Scientist: The target is the Myb-like domain of human Myb/SANT-like DNA-binding domain-containing protein 3: FSELEKSILLALVEKYKYVLECKKSDARTIALKQRTWQALAHEYNSQPSVSLRDFKQLKKCWENIK

The starting binder is a nanobody: QWQLVESGGGLVQAGGSLRLSCTASGFISDHFLLGWYRQTAGNEREWVAFIVGGSIIDYADSVKGRFTISRDNAKNTVYLQMNSLKPEDTAVYYCAAERLSDRSISWGQGTPVTVSS

Computed backbone of the complex, before any changes:
Amino acid sequence: FSELEKSILLALVEKYKYVLECKKSDARTIALKQRTWQALAHEYNSQPSVSLRDFKQLKKCWENIK
Amino acid sequence: QWQLVESGGGLVQAGGSLRLSCTASGFISDHFLLGWYRQTAGNEREWVAFIVGGSIIDYADSVKGRFTISRDNAKNTVYLQMNSLKPEDTAVYYCAAERLSDRSISWGQGTPVTVSS
């Protein structure tokens, strides 16, 4: 990941933080987080300056930056 | 404080279809989780479906492939299209709006759905 790609990822995580930081483990919340990561990946991959990545790669990059 | 009003419930034979509507009295932004839940007597409310914005959608496993959630932002309305209904779908159906920033949740009064064999 380039520094620009990392900054794009972090901005998108901030946009969705209210979902991604939820600590509940019920079925709805698990589904919501997964669909939210998929939507985040779609927005990330729409940027002209990124290499295409799936939501699993983006989530792993975010976990490594923390 | 705004209100949620459900409509479209009723009696339907198994295999039939119903479309539930939930209209909000105020503007619903993209930061709201809109959902449908259902409850049978003596049980807790069960999550059925959610929609956030226009594209973050999922369903409980028991209704996948049969139910479709959608929204019409111009009408401040969320819908639940229920196809291939089963007697097990008999419940009071509730609309809910959850503000994601603080997780405050508003509930409708409920609309009963009865599916007969």

How does it sit?

Colleague: Mostly against the target's helices. Numbering each chain sequentially, binder L33, W47 and F50 cover the patch formed by target A27, R28, A31 and L32. In CDR2, I56, I57 and D58 gather around target R35, while CDR3 reaches target Y18, V19, C22 and R28. However plausible, these structures and all the binding effects are computed, not measured.

Scientist: What happens with E98D and S101M in CDR3?

Colleague: Binder E98 forms a salt bridge with target R28, and S101 rests against target Y18. The variant ranks far lower than the start, which stays the current lead. It cannot be placed reliably on the target. The shorter aspartate may fail to reach the arginine, or methionine may crowd the tyrosine, but the effects cannot be separated.

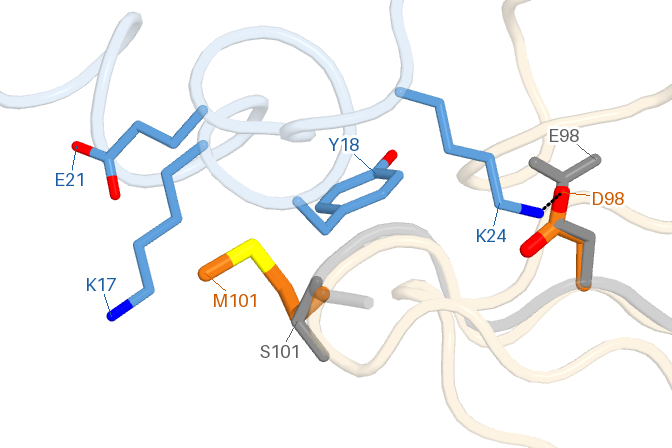
E98D and S101M near target K17, Y18, E21 and K24, with the old binder overlaid on the new pose, old side chains gray, new ones orange and target residues blue. These views use one predicted model apiece and draw its polar contacts as dashes; the text follows the consensus of the predictions, so the two can differ.

Scientist: And G54R with R103G?

Colleague: Binder G54 has no consistent partner, and R103 lies against target C22. The pair is predicted to be tolerated, with no gain, and is not kept. R54 finds no partner either, while the backbone of G103 hydrogen-bonds to target Y18. Neither position appears to depend much on its side chain.

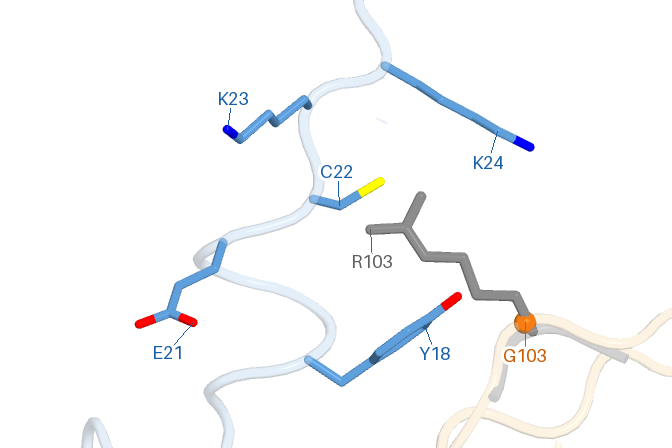
R103G with target Y18, E21, C22, K23 and K24.

Scientist: What about V52L in CDR2?

Colleague: The valine only grazes target L32. Leucine is predicted to improve binding, and this variant becomes the current lead. L52 lightly touches both V19 and L32 of the target, although binder S101 loses target Y18. An extra carbon probably helps it reach across this hydrophobic patch.

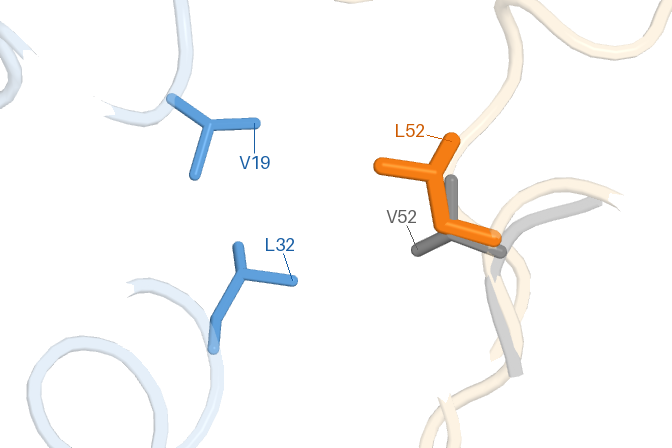
V52L with target V19 and L32.

Scientist: Suppose we add D58E and L100M.

Colleague: Binder D58 sits against target A31 and R35, forming a salt bridge with the latter, and L100 contacts target V19. This variant underperforms in silico and is dropped. E58 keeps the bridge, whereas M100 merely brushes target Y18 and V19. Looser packing could be responsible, as could a poorer fit of the longer acid.

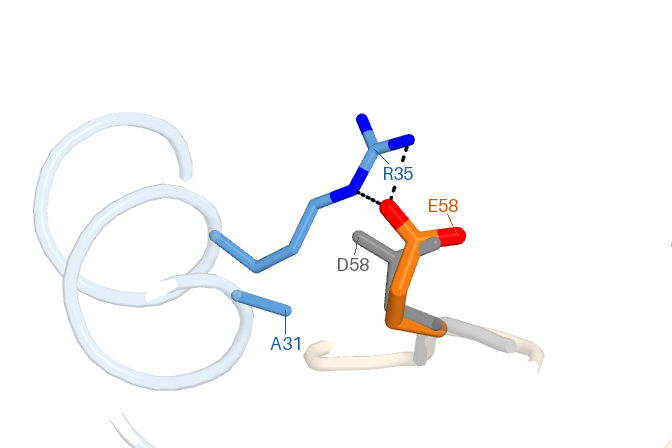
D58E with target A31 and R35.

Scientist: How does R103M fare?

Colleague: In the current lead, R103 hydrogen-bonds to the backbone of target Y18, touches target C22 and lies near the similarly charged target R28. The variant ranks about level, so arginine stays. Methionine leans on target Y18 instead. Relief from charge repulsion may offset the lost hydrogen bond.

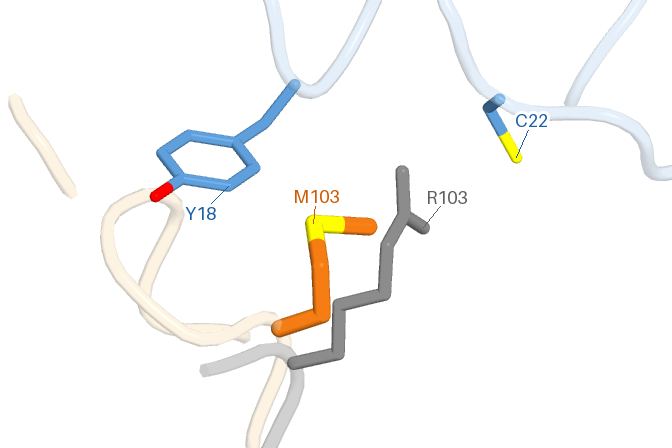
R103M with target Y18 and C22.

Scientist: And I105E, further along CDR3?

Colleague: I105 makes no lasting contact with the target. The mutation is expected neither to help nor to hurt, and is not adopted. Glutamate also stays unengaged. Among the shifts elsewhere, binder E98 trades its bridge with target R28 for a hydrogen bond to target Y18, so gains and losses may cancel.

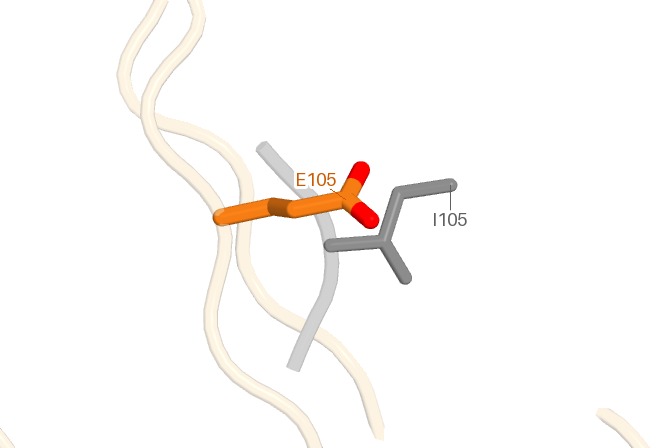
I105E, with no target residue near enough to show.

Scientist: What do H31R and R103G do together?

Colleague: Binder H31, in CDR1, has no regular partner, while R103 still meets target Y18 and C22. The combination outperforms the current lead in silico and replaces it, carrying V52L along. R31 lies against target Y18, and G103 makes no stable contact. Binder L33 and Y37 now engage target R28, and E98 gains a salt bridge with target K24. The new arginine's packing could explain the result, as could removing a positive charge near target R28.

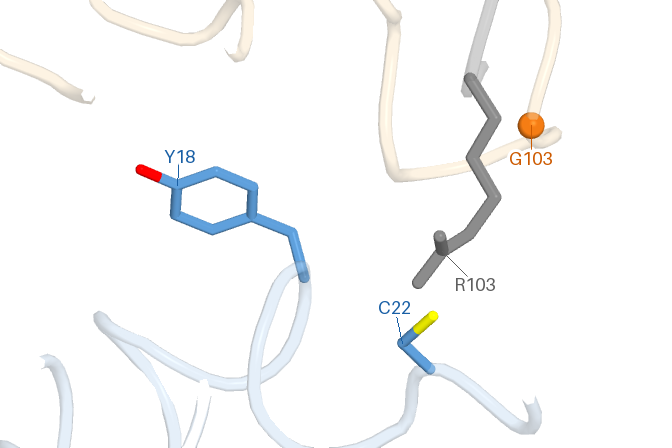
R103G with target Y18 and C22.

Scientist: What about F32V with I105E?

Colleague: Neither F32 nor I105 of the binder touches the target consistently. The pair is predicted to be advantageous, and both mutations join the current lead. V32 remains out of contact, and E105 just reaches target K24. An acid may suit that lysine's surroundings, or valine may alter how CDR1 sits. I105E alone made no difference in the earlier background, so neither mutation can take the credit.

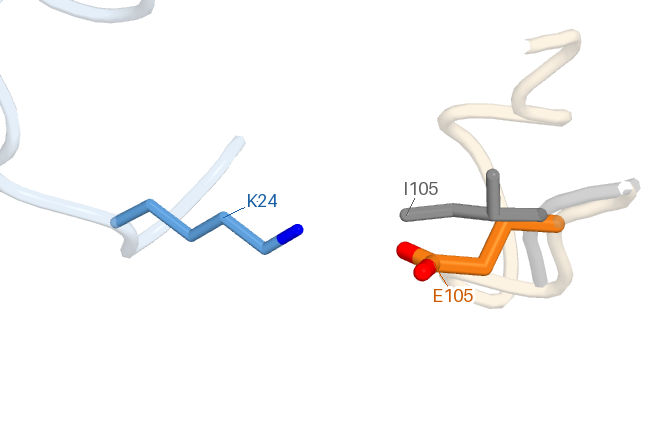
I105E with target K24.

Scientist: And R31V with L33Q in CDR1?

Colleague: Binder R31 now hydrogen-bonds to the backbone of target K15 besides touching target Y18, and L33 nestles against target R28 and L32. These mutations are predicted to impair binding severely, so both are discarded. No dependable bound arrangement emerges. Valine lacks arginine's reach and side-chain hydrogen bonding, and glutamine puts a polar group beside a target leucine. Either might undo the interface.

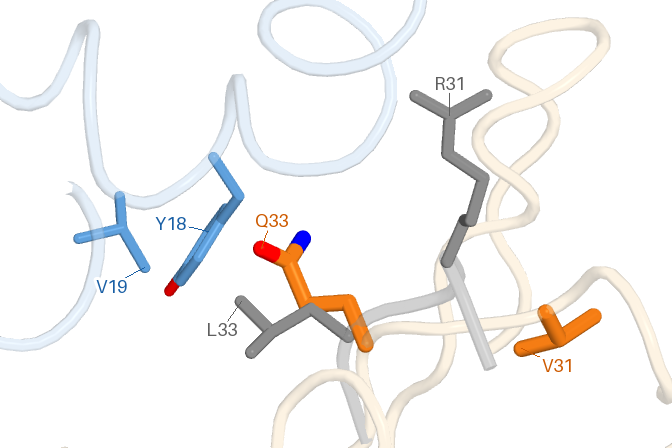
R31V and L33Q near target Y18 and V19, with the old binder overlaid on the new pose.

Scientist: What does L52Y do?

Colleague: In the current lead, L52 rests on target Y18. Tyrosine ranks about the same, so leucine is retained. The ring settles against target V19 and L32, but binder Y37 and I57 lose their hydrogen bonds to target R28 and R35, respectively. There seems to be room for a larger side chain, with no net benefit.

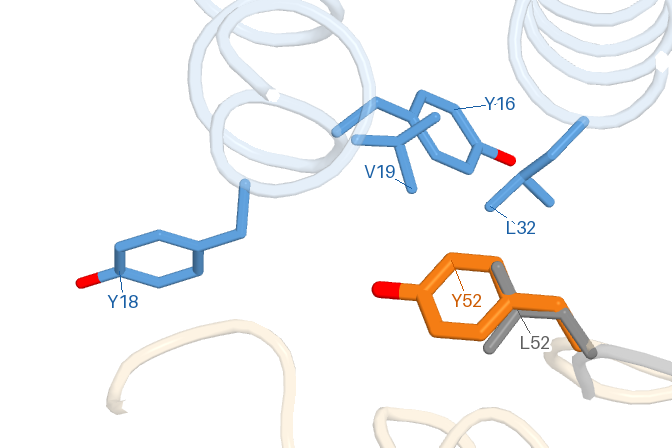
L52Y with target Y16, Y18, V19 and L32.

Scientist: How about D58W?

Colleague: Binder D58 still touches target A31 and pairs with the charge of target R35. Tryptophan is expected to hurt badly, and aspartate stays. W58 contacts the same residues, but the salt bridge is gone, as is the hydrogen bond from binder Y37 to target R28. This suggests that packing cannot replace charge pairing here, though the ring's bulk may contribute.

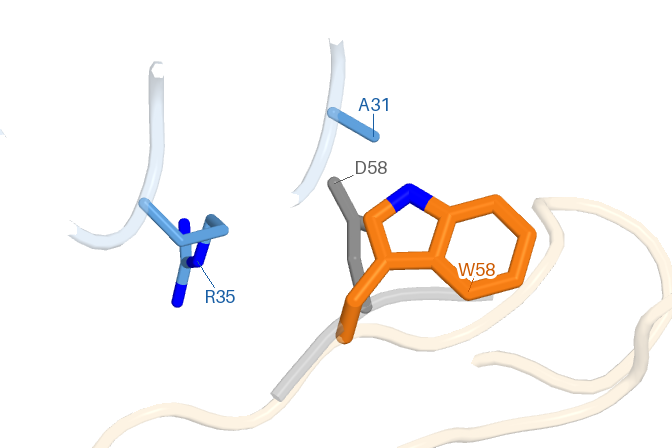
D58W with target A31 and R35.

Scientist: What if G103R restores the original arginine?

Colleague: G103 has no persistent target contact. The reversal is predicted to be tolerated, without advantage, so glycine remains. R103 touches target K24, bringing its positive charge near that lysine and target R28, and binder E98 loses its bridge to the lysine. Added packing may balance the repulsion. The result also suggests that H31R drove the earlier gain, although the background has since changed.

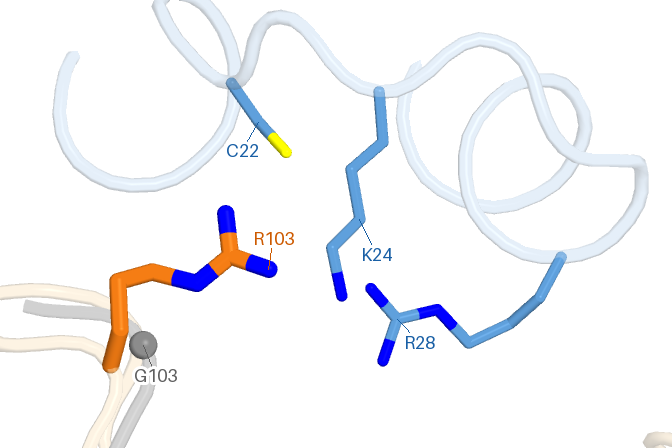
G103R with target C22, K24 and R28.

Scientist: And R31I with D58V?

Colleague: Binder R31 holds target K15 and Y18, while D58 holds target A31 and R35. The variant ranks far lower, leaving the current lead in place. Its position on the target is too uncertain to assign contacts. Branched hydrophobic side chains can supply neither the hydrogen bond nor the salt bridge, a likely cause, but each mutation's share is unknown.

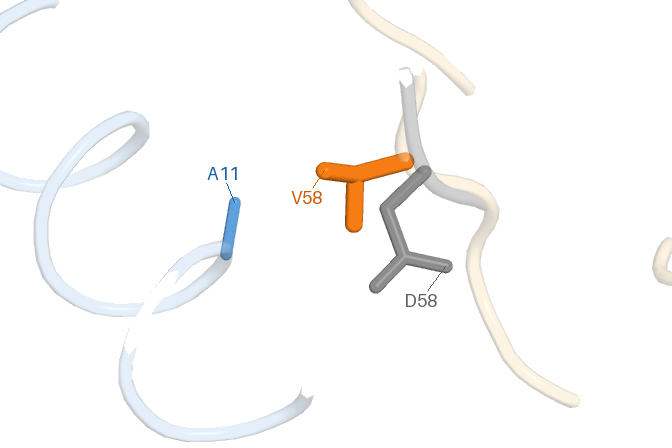
D58V near target A11, with the old binder overlaid on the new pose.

Scientist: What happens with L33E?

Colleague: Binder L33 lies against target R28 and L32. Glutamate is predicted to be damaging and is not kept. It gains a salt bridge with target R28 but loses target L32, and binder Y37 no longer hydrogen-bonds to that arginine. Apparently the new charge pair does not repay the lost hydrophobic contact and the cost of drawing an acid out of water.

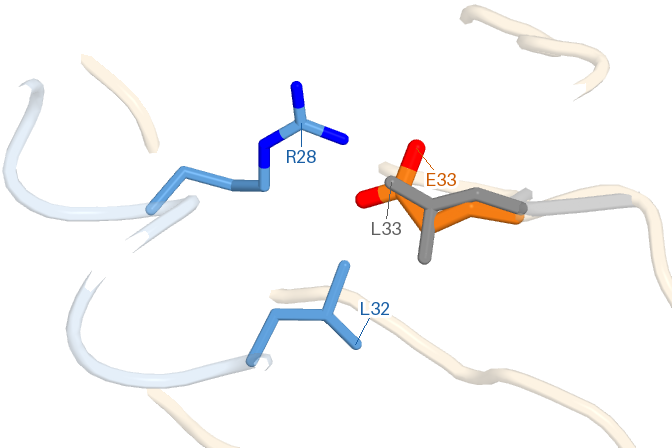
L33E with target R28 and L32.

Scientist: Which design comes out best overall?

Colleague: The one carrying H31R, F32V, V52L, R103G and I105E: QWQLVESGGGLVQAGGSLRLSCTASGFISDRVLLGWYRQTAGNEREWVAFILGGSIIDYADSVKGRFTISRDNAKNTVYLQMNSLKPEDTAVYYCAAERLSDGSESWGQGTPVTVSS

It ranks far higher than the start, with moderate confidence in its predicted interface.

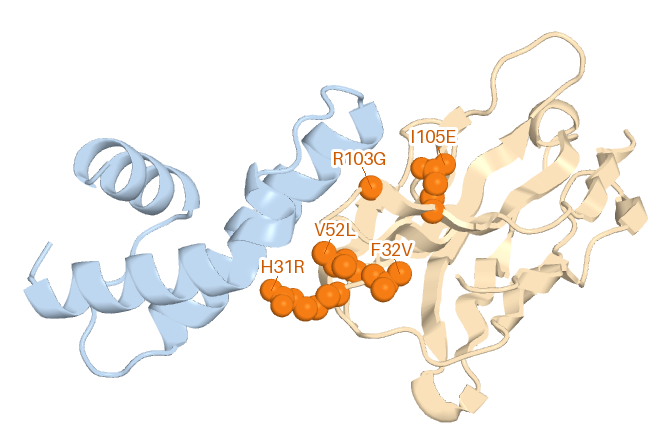
The final complex, with the target pale blue, the binder pale orange and side chains that differ from the start as orange spheres.

Scientist: So what does this target want from a binder?

Colleague: The predictions favor a hydrophobic center with well-placed acids around it. Binder L33, W47 and F50 cover the patch of target R28, A31 and L32, while leucines at 52 and 100 meet target Y18. At binder 52, leucine or tyrosine appears preferable to valine. Arginine is favored at binder 31, where it reaches target Y18 and the K15 backbone.

For the target's basic residues, the modelled interface uses binder D58 and the I57 backbone at target R35, binder E98 at target K24 and R28, and binder Y37 at target R28. Binder position 103 is permissive.

The predictions argue against replacing binder D58 with a hydrophobic residue or making L33 polar, even to gain a salt bridge. They also suggest caution in changing the length of the acids at 58 and 98, though those changes appear only alongside other mutations.